# A nanobody against a bacterial nucleotidyl transferase domain

The target is a bacterial polymerase nucleotidyl transferase domain-containing protein.

Target sequence: MIMLIEKNKTHLEELCKKYHVQKLELFGSAVTNNFDPANSDLDFLVQFQPLNQGELFAFYFDFLNDLRSLFGLKIDLITLESVNNPHLKIAIAPQRKTLYAA

Starting nanobody, numbered sequentially along the chain: QVQLQESGGGLVQPGGSLRLSCSASGSTSNIEATGWYRQALGKQRELVANIFSDGRTYYIDSVKGRFTISRDNAKNMVYLQMNSLKPEDTAVYFCNAMKRKSPYLSSFEQYWGQGTQVTVSS

Here is the predicted structure of the unmutated complex.
């Protein structure tokens, strides 16, 4: 899984700049030994730079669609505003990898 | 799981008006925003306007002051009033709903209507 991300790292960074991403992390099965390309999602946690709310959702879905095109896989994209939920932080905190930081 | 149906499109002269309607049915809980996108021939679909669950609205610059989005929660309807129409507004207009996947995650899914044609031509 890491090799697929490394092959596309330049394009991934271009997408992150295009959509004003502050930080992008990989989590879930892609950072564990459990990834199955046929059945697993590629799970990202994204923090955007400050945007007005109308732009945020447009950027969210455009970024999600471009990630799907870049990797050719099912993508689950979670925004960091849910990270303030303590149940979510516990579930994803142990195994995350930073892919981009502005 | 959310079904959206647009109506109200048509042919109108420049300067004219149209009102688009979008009805929502099915599992409409957890909708964060409903709005309108448009796609002109040969172009990518673009956002036009959104109305959020808390009542805030957003418009792209090219339609501000001419278009008004509104909602009737009792009827599960969202409207786009389009005034002072220009030829560049010609497009298929799609209703869109953004639904939160769960109350605990900021992860979303979109639902689309089939589109309604708006043509502004002299």
């Amino acid at each position: 899984m890491i090799m697929l991300i490394e092959k596309n790292k330049t394009h991934l960074e271009e997408l992150c700049k295009k959509y004003h991403v502050q930080k992008l992390e990989l989590f879930g099965s892609a950072v564990t030994n459990n990834f199955d390309p046929a059945n697993s999602d590629l799970d990202f946690l994204v923090q955007f730079q400050p945007l007005n709310q109308g732009e945020l959702f447009a950027f969210y879905f455009d970024f999600l669609n471009d990630l799907r095109s870049l990797f050719g896989l099912k993508i689950d994209l979670i925004t960091l505003e849910s990270v303030n939920n303590p149940h979510l932080k516990i579930a994803i905190a142990p195994q995350r990898k930073t892919l981009y930081a502005a | 799981q959310v079904q959206l149906q647009e109506s109200g499109g048509g042919l109108v002269q420049p300067g004219g008006s149209l009102r688009l309607s979008c009805s929502a049915s099915g599992s409409t809980s957890n909708i964060e925003a409903t709005g309108w996108y448009r796609q002109a021939l040969g172009k990518q679909r673009e956002l036009v306007a959104n109305i959020f669950s808390d009542g805030r609205t957003y418009y792209i610059d090219s339609v501000k002051g001419r278009f008004t989005i509104s909602r009737d929660n009792a009827k599960n309807m969202v409207y786009l009033q389009m005034n002072s129409l220009k030829p560049e507004d010609t497009a298929v207009y799609f209703c869109n709903a953004m639904k939160r996947k769960s109350p605990y995650l900021s992860s979303f899914e979109q639902y689309w209507g089939q589109g309604t044609q708006v043509t502004v031509s002299s």

Nothing here rests on measurement; every structure and every effect on binding is predicted.

## 1. Positions 56 and 106

Applied to the starting design, R to F at position 56 with S to N at position 106 is predicted to disfavor binding. Originally, R56 in CDR2 hydrogen-bonds to target Q53, while S106 in CDR3 bonds to target T79 and E81. Phenylalanine cannot replace arginine's hydrogen bond, but without a reliable pose for this candidate, neither mutation can be singled out.

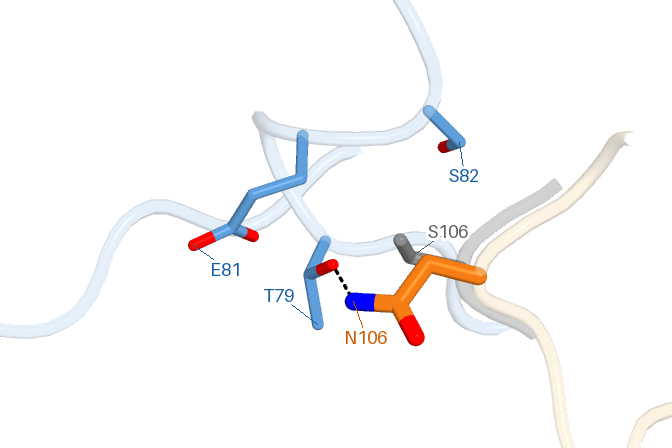
S to N at position 106 near target T79, E81 and S82, with the old side chain gray, the new one orange and target residues blue. Only one of the repeated predictions is pictured each time, with dashes for its possible hydrogen bonds; some don't hold up in repeat predictions, and the text doesn't count them.

## 2. Positions 98 and 108

The candidate with M to K at position 98 and F to L at position 108 is expected to bind more weakly than the running best, still the starting design. In CDR3, M98 rests against target F57 and F61, and F108 against F57, Y60 and F61. The new pose is uncertain, though adding charge and removing a ring could each suit this aromatic helical surface poorly.

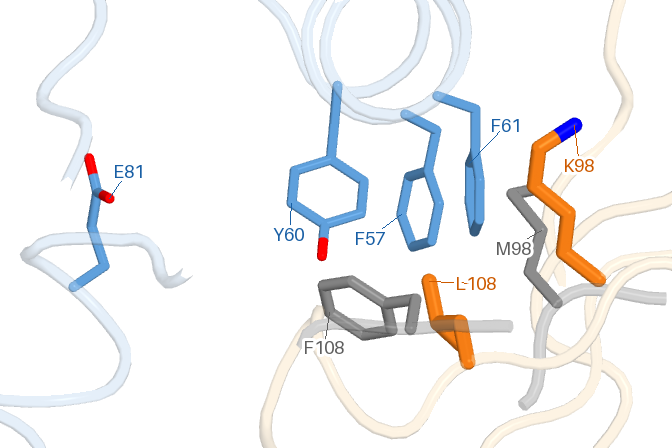
M to K at position 98 and F to L at position 108, with target F57, Y60 and F61.

## 3. Positions 56 and 108

In the model, the variant with R to S at position 56 and F to Y at position 108 binds about as strongly as the running best. S56 gives up the bond to target Q53. Y108 preserves phenylalanine's aromatic packing and backbone hydrogen bond to target Y60, suggesting room for a hydroxyl. Neither mutation is retained.

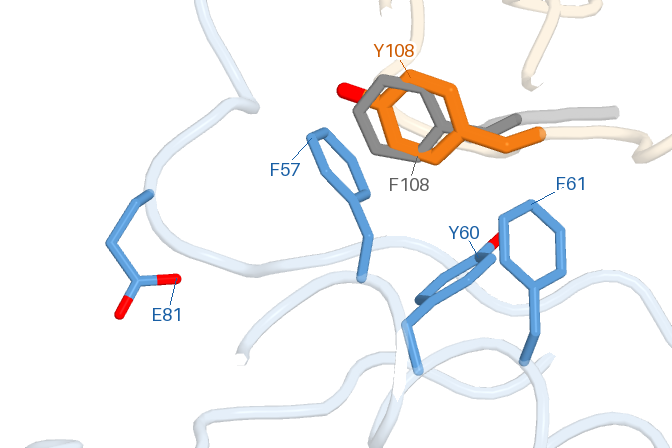
F to Y at position 108 beside target F57, Y60 and F61.

## 4. Positions 108 and 110

Changing F to R at position 108 and Q to H at position 110 is computed to weaken binding. Both original CDR3 residues touch target F61. Arginine may fit the aromatic patch badly, but the pose is unresolved and histidine could also contribute. The starting design stays.

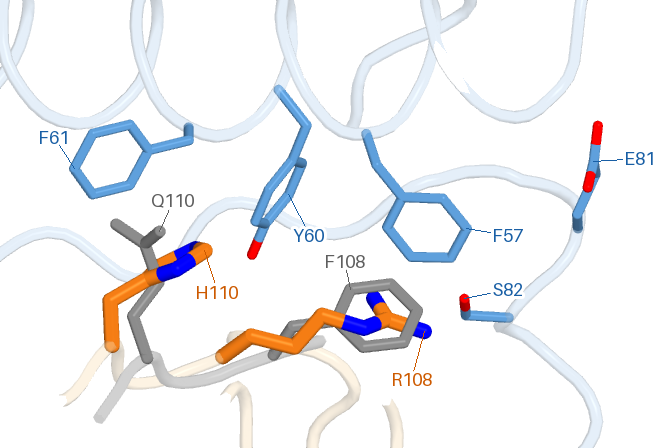
F to R at position 108 and Q to H at position 110, near target F57, Y60 and F61.

## 5. Positions 98 and 106

With M to F at position 98 and S to N at position 106, the binder is predicted to bind more strongly than the running best. F98 takes over methionine's contacts with target F57 and F61, plausibly fitting better ring against ring. N106 loses serine's contacts with target E81, but keeps the backbone pairing with T79 and bonds to that residue's backbone through its side chain. The credit cannot be divided, and both mutations are carried forward.

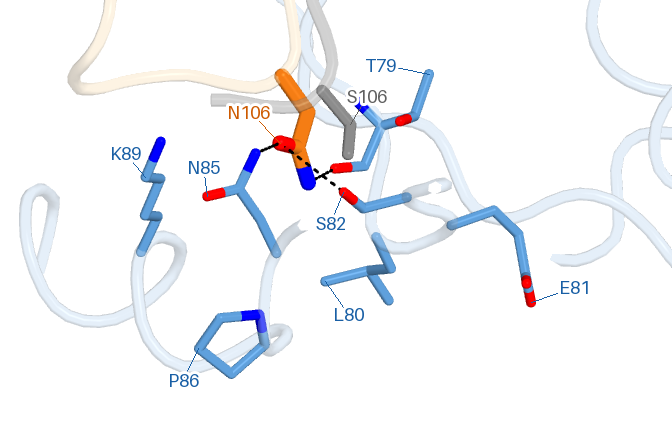
S to N at position 106 among target T79, E81 and S82.

## 6. Positions 104 and 110

The variant carrying Y to E at position 104 and Q to L at position 110 appears, by prediction, to bind far less strongly than the running best. Beforehand, Y104 in CDR3 only grazes target K89, and Q110 lies against target F61. No dependable pose emerges, and the old contacts do not explain so large a loss.

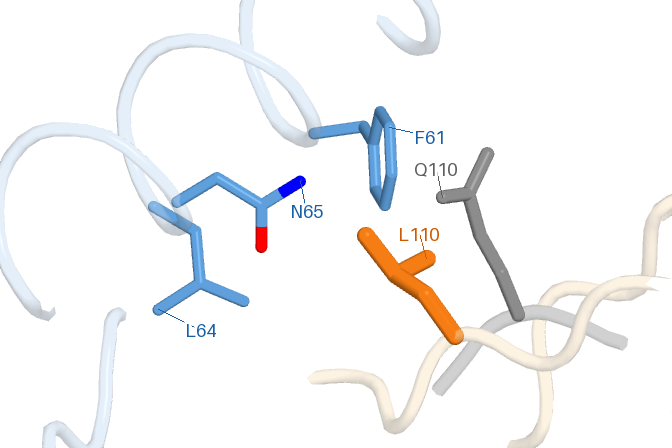
Q to L at position 110 near target F61, L64 and N65.

## 7. Position 106

Applied alone, N to L at position 106 strongly disfavors predicted binding. Leucine resembles asparagine in size but cannot make its side-chain hydrogen bond to the backbone of target T79. This suggests that a polar group matters beside the target's strand, although the candidate cannot be placed with confidence. N106 stays.

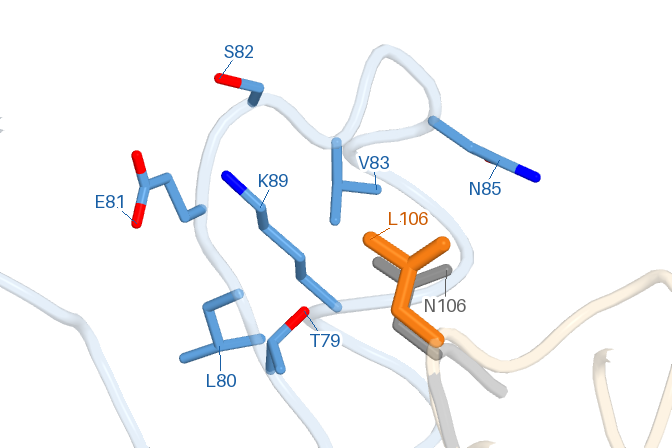
N to L at position 106 near target T79, E81 and V83.

## 8. Positions 33 and 56

The candidate combining A to G at position 33 with R to S at position 56 is expected to bind more strongly than the running best. Position 33, in CDR1, has no persistent target contact before or after. S56 here hydrogen-bonds to target Q53, as arginine did, while binder F52 gains contact with target G54 and binder Y58 shifts from target N52 to E55. Smaller residues may let CDR2 settle differently, though neither mutation is isolated. Both are kept.

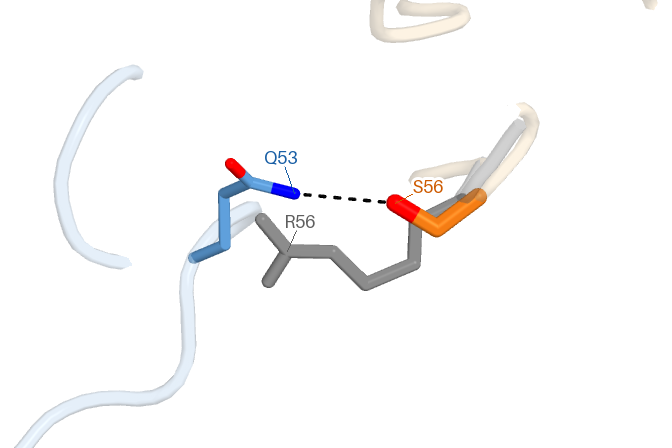
R to S at position 56 beside target Q53, with the old binder superimposed on the new pose.

## 9. Positions 106 and 107

Modelling suggests that the variant with N to K at position 106 and S to Q at position 107 binds less strongly than the running best. K106 keeps the backbone pairing with target T79 and trades asparagine's hydrogen bond to S82 for a salt bridge with E81. Q107 retains serine's bond to target D76 and adds contact with I78, while framework L47 loses target A58. The contacts do not readily explain the decline; a new salt bridge is no guarantee of improvement.

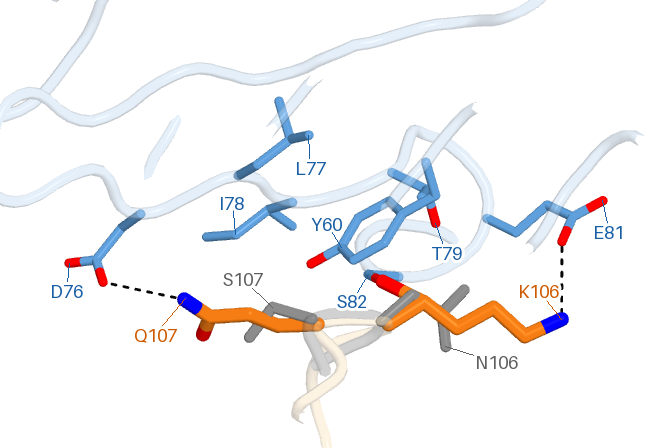
N to K at position 106 and S to Q at position 107, along target D76, I78, T79 and E81.

## 10. Position 104

On the running best, Y to F at position 104 is predicted to be binding-neutral. Tyrosine's contact with target N85 disappears, while binder N106 regains closer contact with target T79. The hydroxyl seems dispensable, but removing it brings no advantage, so Y104 remains.

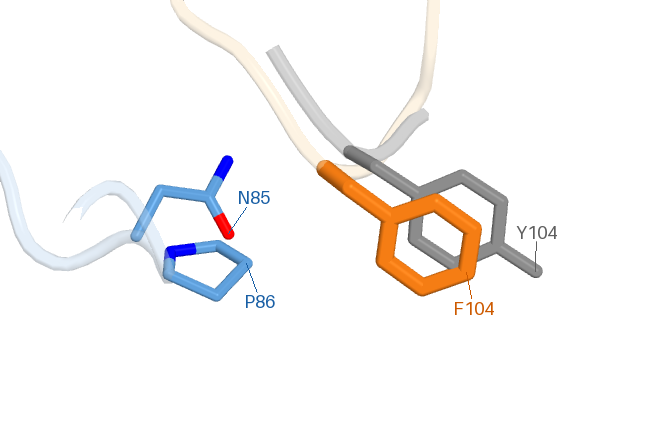
Y to F at position 104 near target N85 and P86.

## 11. Positions 52 and 104

With F to W at position 52 and Y to F at position 104, the binder is computed to bind much more weakly than the running best. W52 in CDR2 keeps phenylalanine's contacts with target Q53 and F57 but loses G54. F104 leaves target N85 and just brushes L88. Because the mutation at 104 is neutral alone, tryptophan is the likelier cause, perhaps being too bulky against the helix.

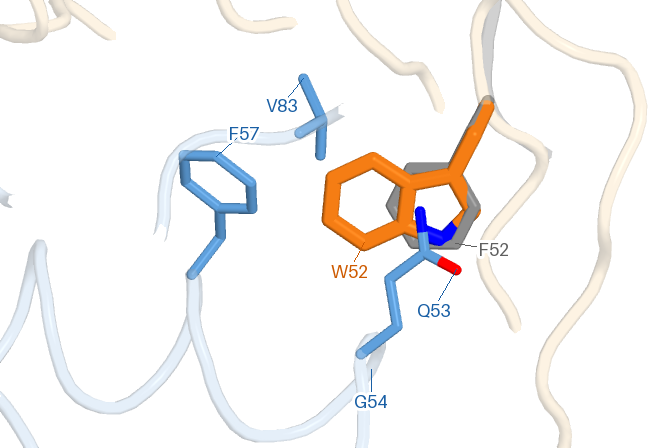
F to W at position 52 near target Q53, G54 and F57, with the old binder superimposed on the new pose.

## 12. Position 101

The variant with K to Q at position 101 is predicted to bind less strongly than the running best. K101 in CDR3 forms a salt bridge with target D76, whereas neutral glutamine finds no lasting partner. Binder S107 also loses its bond to D76. A new backbone hydrogen bond between binder Y104 and target K89 apparently fails to compensate, and lysine stays.

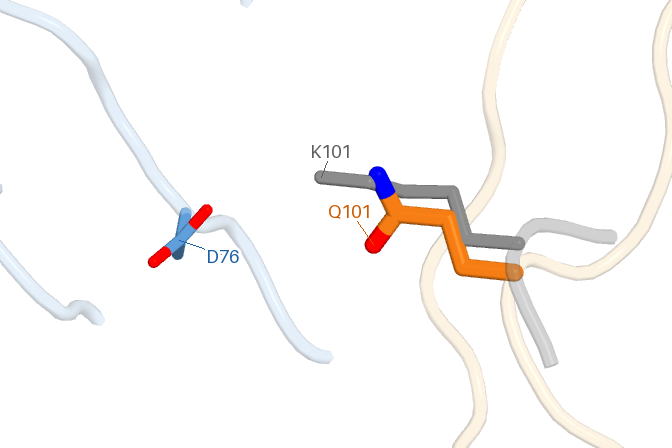
K to Q at position 101 near target D76.

## 13. Position 52

Applied to the running best, F to V at position 52 favors binding in the prediction. Valine still touches target Q53 and F57, though no longer G54. Meanwhile, binder N50 and S56 gain hydrogen bonds to the backbone of target G54, and binder D54 meets target Q53. A compact side chain probably lets CDR2 approach the helix more closely, consistent with the tryptophan result. V52 is carried forward.

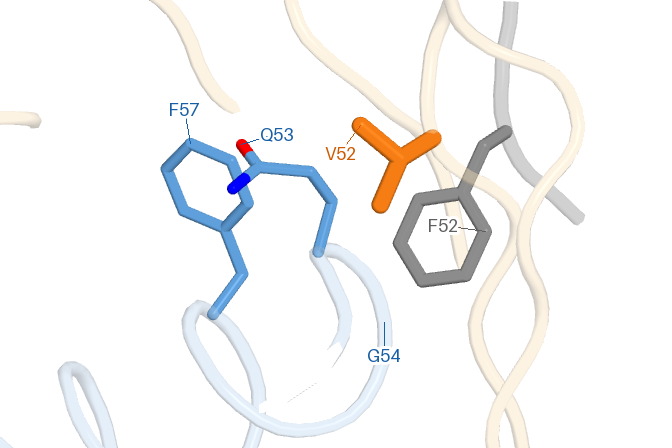
F to V at position 52 beside target Q53, G54 and F57.

## 14. Positions 58 and 106

The candidate with Y to K at position 58 and N to L at position 106 is expected to bind more weakly than the running best. Y58 in CDR2 spans target G54, E55, A58 and F59; lysine reaches only G54 and E55. L106 keeps the backbone pairing with target T79 and adds hydrophobic contact with V83 and L88, but lacks asparagine's side-chain bond. Either loss could matter.

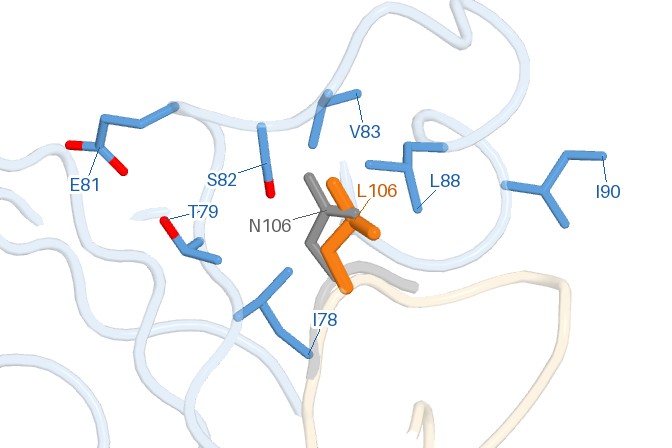
N to L at position 106 among target T79, V83 and L88.

## 15. Positions 58 and 106

The variant with Y to N at position 58 and N to V at position 106 is modelled as binding far less strongly than the running best. N58 also misses target A58 and F59. V106 retains the backbone pairing with target T79 and touches S82, but has no polar side chain to offer. Binder L47, V52 and D54 lose helix contacts too, suggesting broader loosening that cannot be assigned to either mutation.

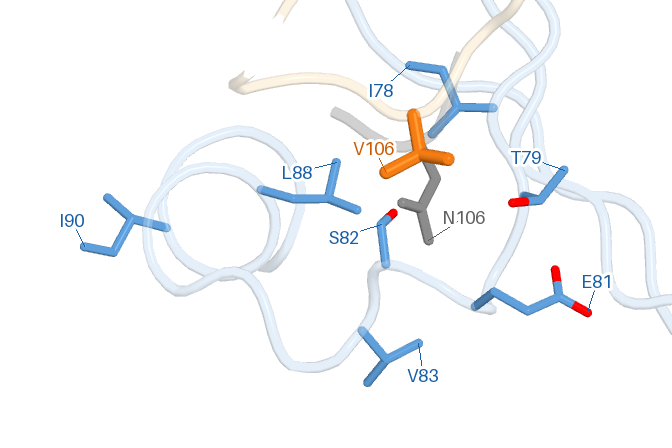
N to V at position 106 near target T79 and S82.

## 16. Position 58

By itself, Y to D at position 58 is predicted to weaken binding greatly. Aspartate loses tyrosine's contacts with target A58 and F59 and puts negative charge close to target E55. Repulsion probably contributes, but lysine and asparagine lose the same packing, so the missing ring may be the common problem. Y58 stays.

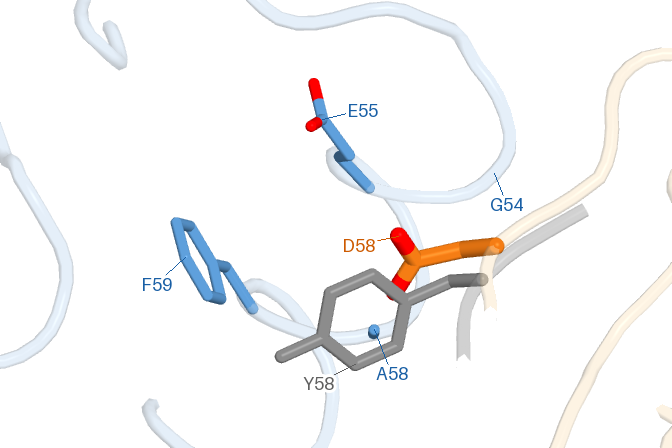
Y to D at position 58 beside target G54, E55, A58 and F59.

## What the target wants from a binder

The overall best is candidate 13, carrying G33, V52, S56, F98 and N106. It is predicted to bind far better than the starting design, with moderate confidence in the modelled interface.

Final sequence: QVQLQESGGGLVQPGGSLRLSCSASGSTSNIEGTGWYRQALGKQRELVANIVSDGSTYYIDSVKGRFTISRDNAKNMVYLQMNSLKPEDTAVYFCNAFKRKSPYLNSFEQYWGQGTQVTVSS

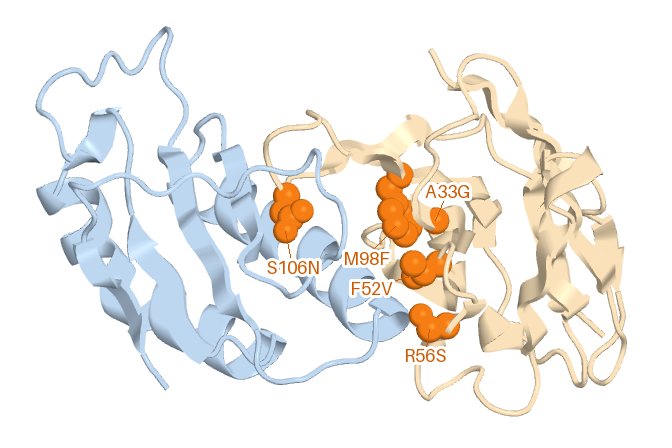
The final complex, with the target pale blue, the binder pale orange and side chains that differ from the start as orange spheres.

Against target F57, Y60 and F61, the predictions favor aromatic residues at binder positions 98 and 108, with tyrosine apparently tolerated at 108. Candidates placing charge at either position fare worse, though each carries another mutation.

Around target Q53 and G54, they favor compact valine at binder position 52, with polar N50 and S56 bonding to the helix backbone. Position 58 is best served by tyrosine, which reaches target A58 and F59.

Along the target's strand, they favor positive K101 opposite D76 and a small polar residue at binder position 106, whose backbone pairs with T79. They argue against extra bulk at 52, negative charge or loss of the ring at 58, loss of charge at 101, and a purely hydrophobic side chain at 106.